Engineer: The target is a DUF3850 domain-containing protein from Flavobacterium.

Target sequence: MKHELKIYPEHYRNVLLGLKKVEVRLNNRNYQENDLLLLNEYDPNKQKYTGGQVIRKVDFIIKDVAGLAHNYVVLQISKPL

Starting minibinder sequence: MSPAEAYREALRQGREPSRRTKRALAREILREFRARGGPLTPEALAAIDAQLLDVLAELLREELERRRRS

Predicted complex (target, then binder):
């Protein structure tokens, strides 16, 4: 499954550089291990996509743990192959 | 020195905090959220440095993996 997601520029840069290896998302997409995240850079000030995109694979899904808000998941991600 | 102090001191000196320091601080953060009974909200998670968030996720995954194997 592929999920197209909006990501703000500061998080986009951190993911691209390998400094950010997780994504915190509302669990409204039924994420599965090995799904692809197509992270599209969106500038909220200009209200437009910049054209930047980075692709990551879901390695592990953290949900239903004490302390995590209901309906949220923490996705561990890596570069696909 | 506390994990938070060690973390801030390393950054102040332009050094990357050690993995041990990051894990200790992430454990402290998780413990504090759980003690308050409140969730790790999107706002709280957004305020955590990316490298600490990565380590916090590792800790939670380790917890889940222990549950699945026991």
């Amino acid at each position: 499954m592929k999920h197209e997601l909006k990501i703000y520029p500061e998080h986009y840069r951190n993911v691209l550089l390998g400094l950010k290896k997780v994504e915190v998302r509302l669990n409204n997409r039924n994420y599965q291990e090995n799904d692809l995240l197509l992270l599209n850079e969106y500038d909220p000030n200009k209200q437009k996509y910049t054209g930047g995109q980075v692709i990551r694979k879901v390695d592990f899904i953290i949900k239903d743990v004490a302390g995590l808000a209901h309906n949220y998941v923490v996705l561990q991600i890596s570069k696909p192959l | 020195m506390s994990p938070a102090e060690a973390y801030r001191e390393a950054l102040r000196q332009g050094r990357e905090p050690s993995r041990r320091t990051k894990r200790a601080l992430a454990r402290e953060i998780l413990r504090e959220f759980r003690a308050r009974g409140g969730p790790l909200t999107p706002e709280a998670l957004a305020a955590i440095d990316a490298q600490l968030l990565d380590v916090l996720a590792e800790l939670l995954r380790e917890e889940l993996e222990r549950r699945r194997r026991s």

Analyst: Every structure and effect discussed here is predicted, and none comes from measurement.

Engineer: Suppose the first trial introduces L64Q into the binder. What happens to binding?

Analyst: Predicted binding increases. Leu64, in the binder's fourth helix, rests against the target's Phe60, Ile62 and Val65. Glutamine instead hydrogen-bonds to the backbone of target Ile61, Lys63 and Asp64, and lies against Asp64. Its amide seems to suit the backbone left exposed where a strand runs into a loop. Binder Arg68 also gains a salt bridge to target Asp64, and binder Ala57 meets target Val22. This variant becomes the parent.

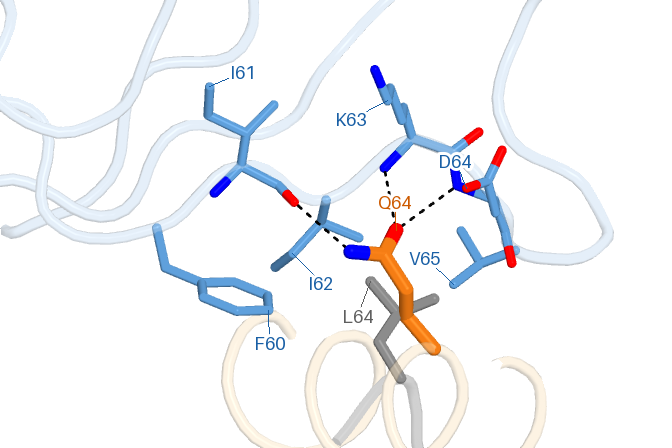
L64Q beside target Phe60 through Val65, with the old side chain in gray, the new one in orange and target residues in blue. The close-ups each come from a single predicted structure, whose polar contacts are dashed; the discussion ignores those that don't recur across predictions.

Engineer: How would R34E change the binder's engagement with the target?

Analyst: It greatly weakens predicted engagement. Arg34, in the binder's second helix, touches target Ala66 and hydrogen-bonds to its backbone. Glutamate cannot donate such a bond and reverses the charge. Either could matter, but the variant has no reliably modelled complex to inspect.

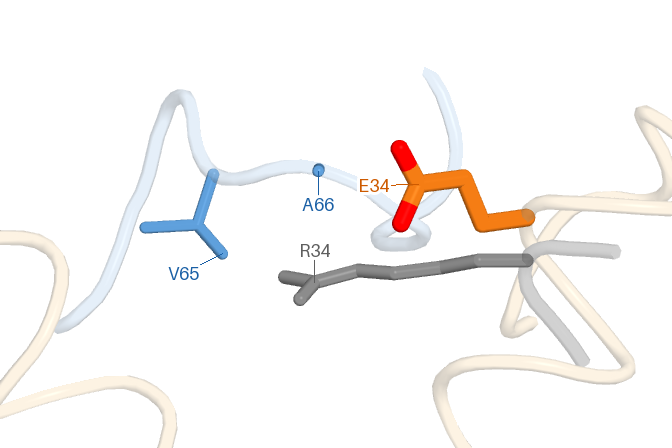
R34E with target Val65 and Ala66.

Engineer: Would Q64W hurt how this binder sticks to the target?

Analyst: Yes, it's predicted to hurt badly. Tryptophan removes the amide that bonds to the backbone of target Ile61, Lys63 and Asp64, and no convincing bound arrangement emerges. Its double ring may simply be too bulky here.

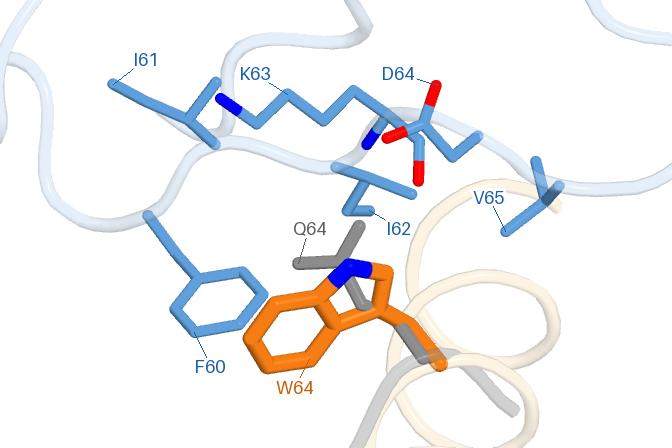
Q64W with target Phe60 through Val65.

Engineer: Does the R67L variant bind less well than the parent?

Analyst: Yes, it's predicted to bind less well. Arg67, in the binder's fourth helix, hydrogen-bonds to the backbone of target Asp64, which leucine only grazes. Binder Gln64 stops packing against that aspartate and binder Arg68 loses its salt bridge, suggesting that the whole local network loosens.

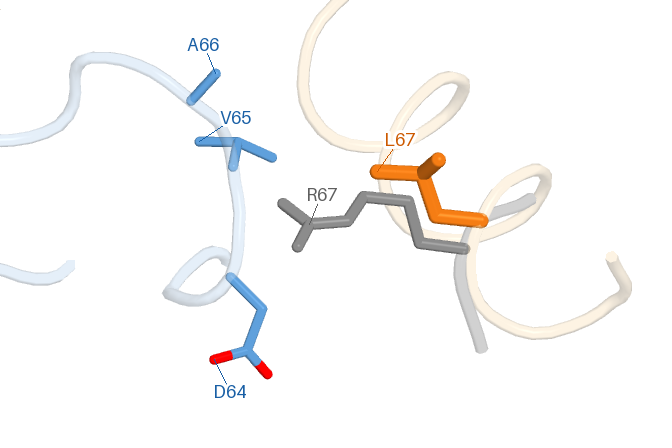
R67L with target Asp64, Val65 and Ala66.

Engineer: Say I introduce T41M. What happens to binding?

Analyst: Computed binding decreases. Threonine and methionine in this binder loop both just brush target Ala69, so the local contacts don't explain it. Farther away, target Asp64 loses its hydrogen bond and packing with binder Gln64 and its salt bridge with binder Arg68.

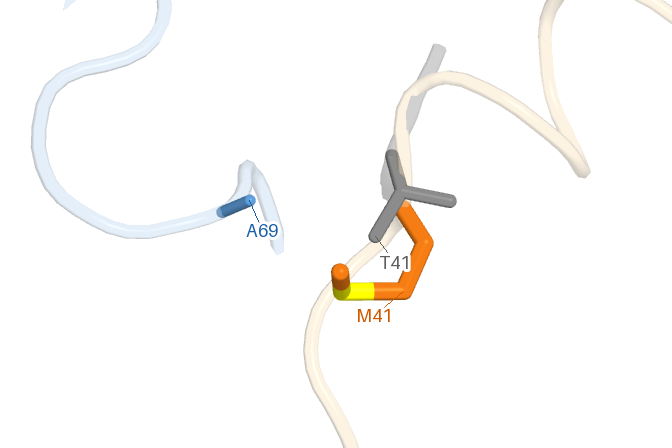
T41M with target Ala69.

Engineer: How would E63L/R68Q change engagement?

Analyst: It's expected to weaken engagement sharply. In the parent's fourth helix, Glu63 skims target Val65 and Arg68 pairs with target Asp64. Neutral glutamine cannot keep that salt bridge, but with both mutations present and no trustworthy docking, neither can be singled out.

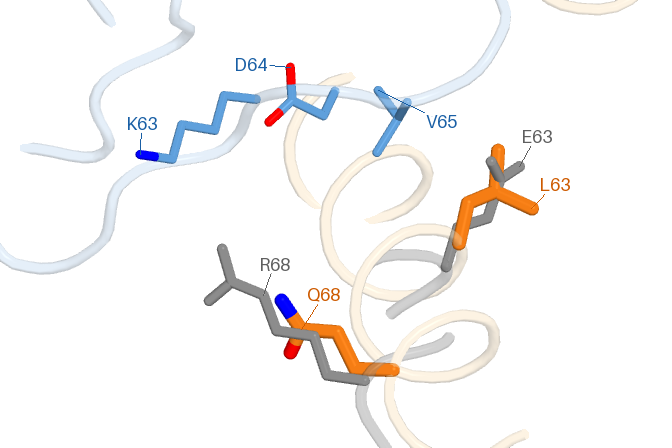
E63L/R68Q with target Lys63, Asp64 and Val65.

Engineer: Would R34V/L60M hurt the binder's hold?

Analyst: Yes, it's predicted to hurt. Binder Val34 still touches target Ala66 but lacks arginine's hydrogen bond. Met60, in the binder's fourth helix, covers target Ile62 and Val65 as leucine does. Binder Gln64 and Arg68 also lose their grip on target Asp64. A need for the arginine's bond would fit R34E too, though the methionine may contribute.

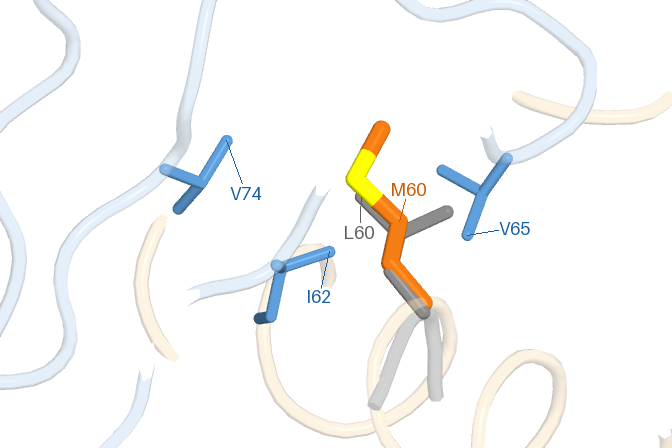
L60M with target Ile62, Val65 and Val74.

Engineer: Does the A46T/R61K variant bind less well than the parent?

Analyst: No, about as well in the predictions, so the parent stays. Position 46, in the binder's third helix, hardly reaches target His11 either way. Lys61, in the fourth, keeps arginine's packing against target Phe60 and Ile62 but drops the hydrogen bond to target Gln76. That bond may be dispensable, or offset as binder Glu63 settles against target Val65 and bonds to the backbone of target Ala66.

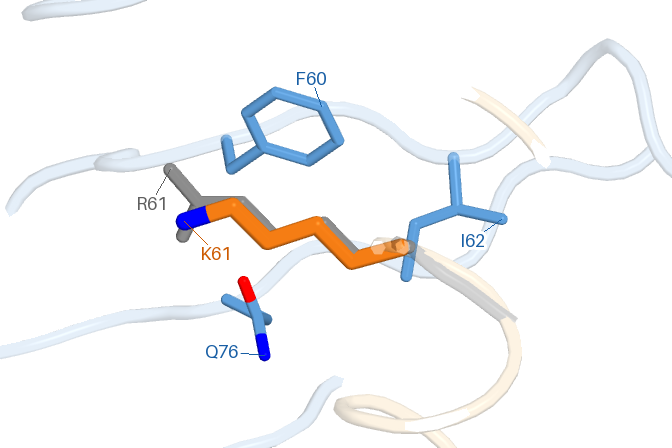
R61K with target Phe60, Ile62 and Gln76.

Engineer: If I introduce D54N, what happens to binding?

Analyst: Predicted binding increases, and D54N joins the parent. Asp54, in the binder's fourth helix, lies against target Lys21 and hydrogen-bonds to its backbone. Asparagine keeps this and adds a bond to the backbone of target Leu19, plausibly because its amide can donate as well as accept. The gain comes even though binder Arg67 loses its bond to target Asp64.

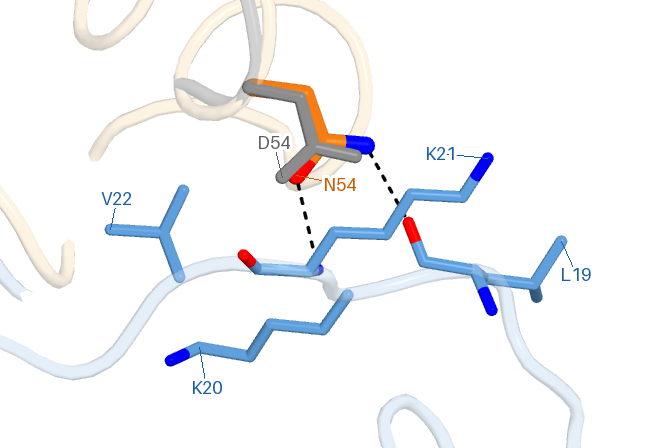
D54N with target Leu19, Lys20, Lys21 and Val22.

Engineer: How would L53W/E58F change engagement with the target?

Analyst: It should weaken engagement severely. In the parent's fourth helix, Leu53 sits against target Val22 and Glu58 scarcely meets target Gln76. With both aromatic rings, the binder cannot be placed with confidence. Crowding is a possible cause, from either mutation or both.

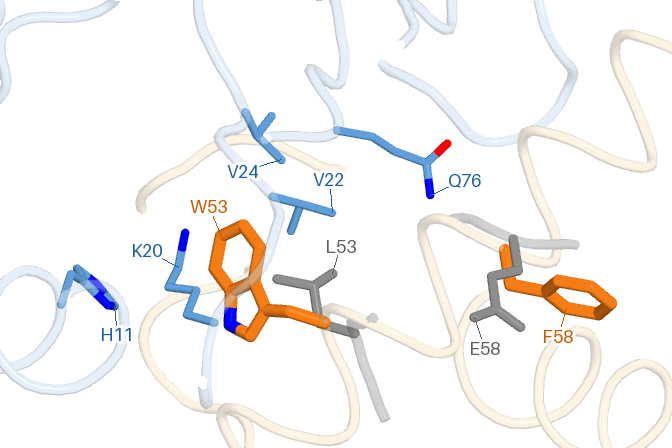
L53W/E58F with target His11, Lys20, Val22, Val24 and Gln76.

Engineer: Would A6R/I48Y hurt how the binder sticks?

Analyst: No, it's actually predicted to help, and both mutations carry forward. Position 6 is in the binder's first helix and 48 is in a loop, and neither makes lasting contact with the target before or after. Binder Leu45 and Leu53 even lose their packing against target Val24 and Val22, respectively. The contacts leave this gain unexplained.

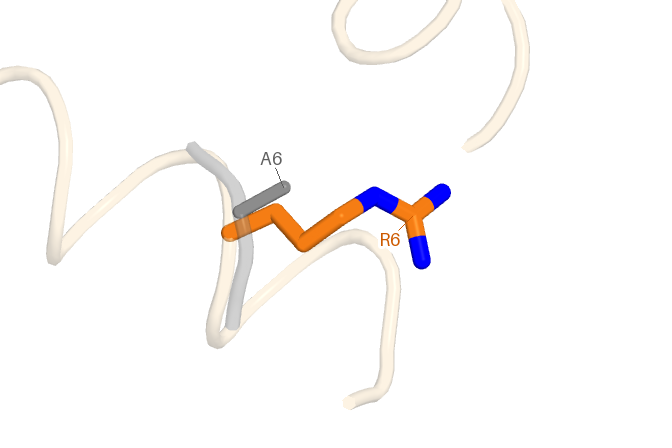
A6R, with no target residue near enough to draw.

Engineer: Does the G38K/A50P variant bind less well than the parent?

Analyst: No, it's predicted to bind better and becomes the parent. Ala50, in the binder's fourth helix, touches target Lys20, while proline also reaches target Asn14 and Leu19. In a binder loop, Gly38 has no lasting contact and lysine only grazes target Gly67. The compact proline ring may fill the surface better, but this trial doesn't separate the mutations.

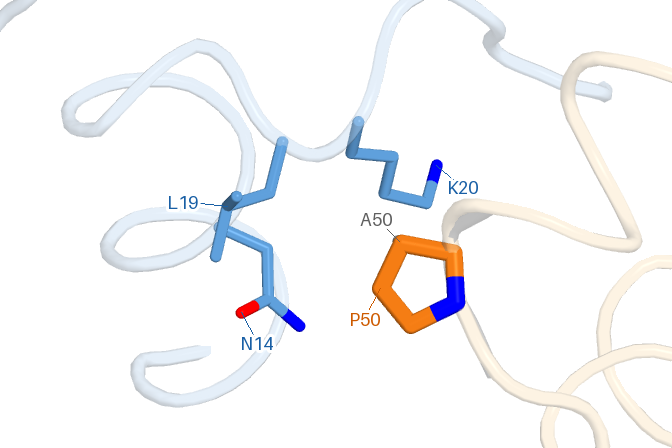
A50P with target Asn14, Leu19 and Lys20.

Engineer: Suppose I introduce N54T. What happens to binding?

Analyst: Predicted binding decreases steeply. Threonine still leans on target Lys21 but loses asparagine's hydrogen bonds to the backbone of target Leu19 and Lys21. Its hydroxyl probably sits too close to the binder's helix to reach them, so polarity alone seems insufficient.

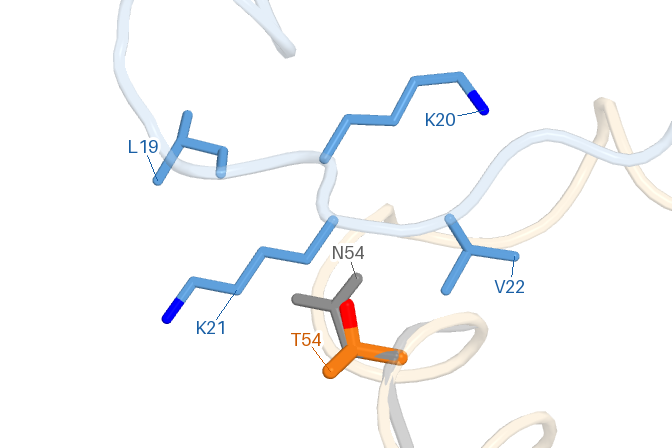
N54T with target Leu19 through Val22.

Engineer: How would E63I change engagement?

Analyst: It greatly weakens modelled engagement. Isoleucine packs against target Val65, which glutamate only skims. Binder Gln64 shifts its packing from target Ile62 to Val65 and loses its bond to the backbone of target Asp64, and the salt bridge from binder Arg68 disappears. The added hydrophobic contact may draw the helix into a poorer position, which would also fit E63L/R68Q.

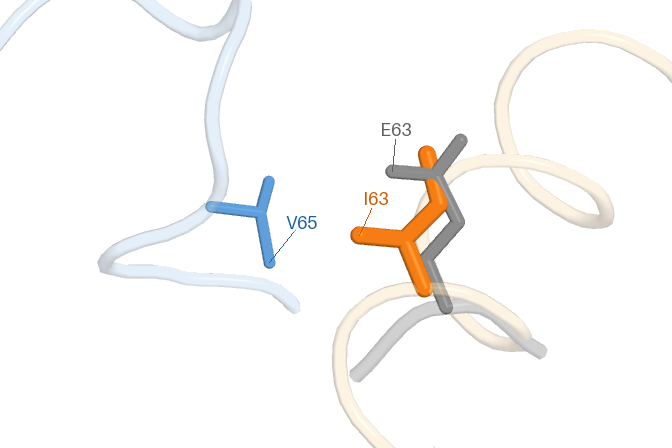
E63I with target Val65.

Engineer: Would Q64F hurt the binder's hold on the target?

Analyst: No, little effect is predicted, and the parent keeps Gln64. Phenylalanine gives up the hydrogen bonds to the target backbone, and binder Arg68 loses its salt bridge, but the ring spreads over target Phe60, Ile62, Lys63 and Val65. Broad packing apparently compensates. Judging from earlier parents, leucine may cover too little of this patch, while tryptophan may not fit.

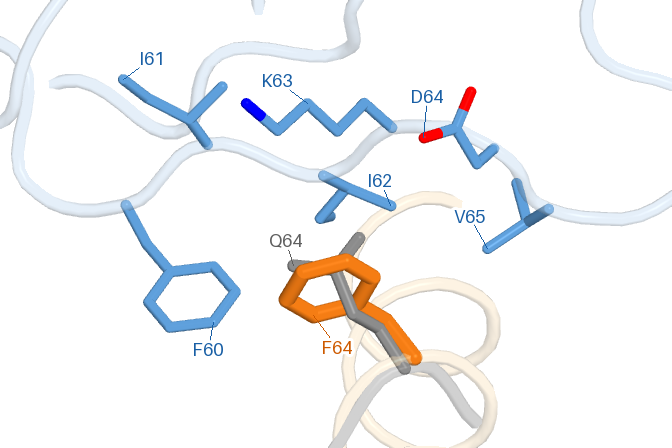
Q64F with target Phe60 through Val65.

Engineer: Does the P50H/N54E variant bind less well than the parent?

Analyst: Yes, far less well in the predictions. Binder His50 keeps proline's contacts and adds a hydrogen bond to target Asn14. Binder Glu54 forms a salt bridge with target Lys21 but loses the bonds to the backbone of target Leu19 and Lys21. Binder Gln64 also slips off target Ile62. The lost backbone bonds echo N54T and are a plausible cause, though histidine may share the blame.

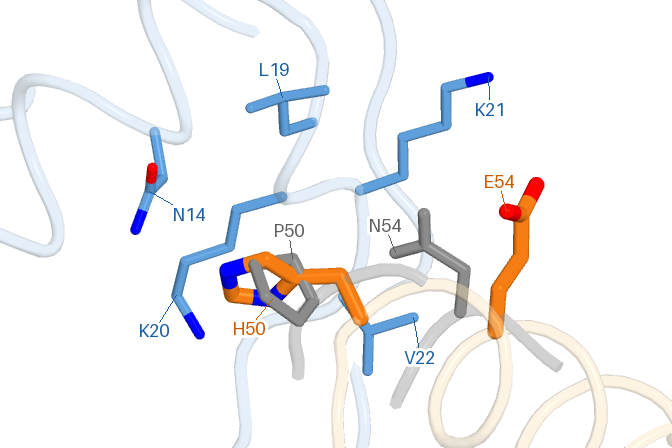
P50H/N54E with target Asn14 and Leu19 through Val22.

Engineer: What happens to binding if I introduce R61L?

Analyst: Predicted binding stays about the same, and the parent keeps Arg61. Leucine preserves the packing against target Phe60 and Ile62 without the hydrogen bond to target Gln76. Binder Ala57 picks up contact with that glutamine, and binder Glu63 with target Val65. Together with the lysine variant, this suggests that position 61 mainly supplies a nonpolar surface.

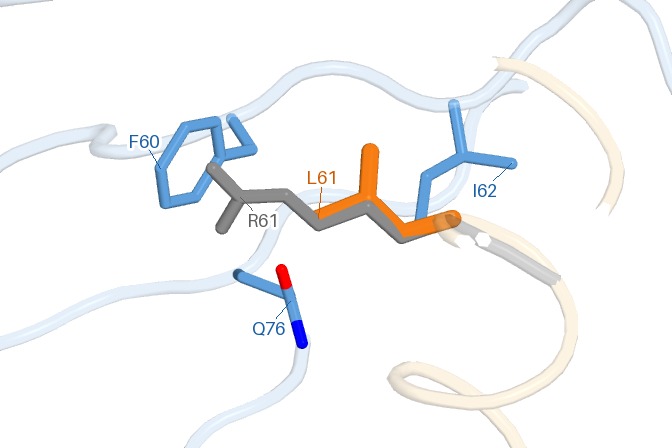
R61L with target Phe60, Ile62 and Gln76.

Engineer: Which design comes out best overall?

Analyst: The one carrying A6R/G38K/I48Y/A50P/D54N/L64Q. It is predicted to bind far better than the starting design, with a confidently modelled interface.

Final sequence: MSPAERYREALRQGREPSRRTKRALAREILREFRARGKPLTPEALAAYDPQLLNVLAELLREEQERRRRS

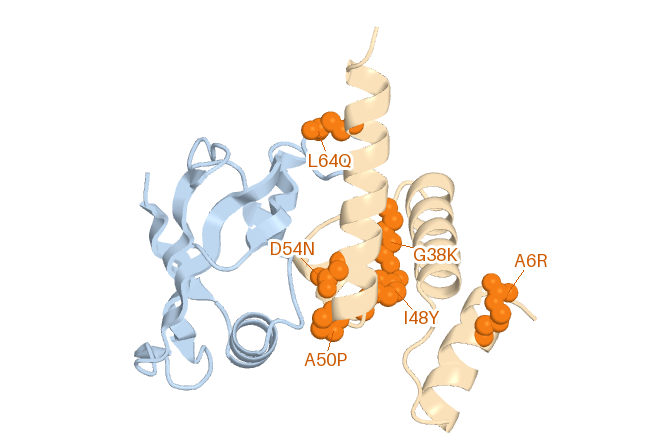
The whole final complex, with the target in pale blue, the binder in pale orange and side chains that differ from the start as orange spheres.

Engineer: What does this target want from a binder?

Analyst: The predictions favor hydrogen bonds to its exposed backbone. On the binder, that means asparagine at 54 for target Leu19 and Lys21, and glutamine at 64 for target Ile61, Lys63 and Asp64, although phenylalanine does about as well there. They also favor keeping binder Arg34 at target Ala66, and binder Arg67 and Arg68 at target Asp64. Binder Leu40 pairs its own backbone with that of target Gly67 and Ala69, though no trial varies it.

Around those bonds, the best model packs modestly sized side chains: binder Pro50 against target Asn14, Leu19 and Lys20, and binder Leu60 against target Ile62 and Val65. Binder position 61 appears to need only enough hydrocarbon to cover target Phe60 and Ile62.

The predictions argue against glutamate at binder position 34, methionine at 41, threonine at 54, isoleucine at 63, tryptophan at 64, leucine at 67, and paired aromatics at 53 and 58. Above all, they favor preserving the bonds from position 54 to the target backbone, since both variants that lose them fare far worse, even the one that gains a salt bridge.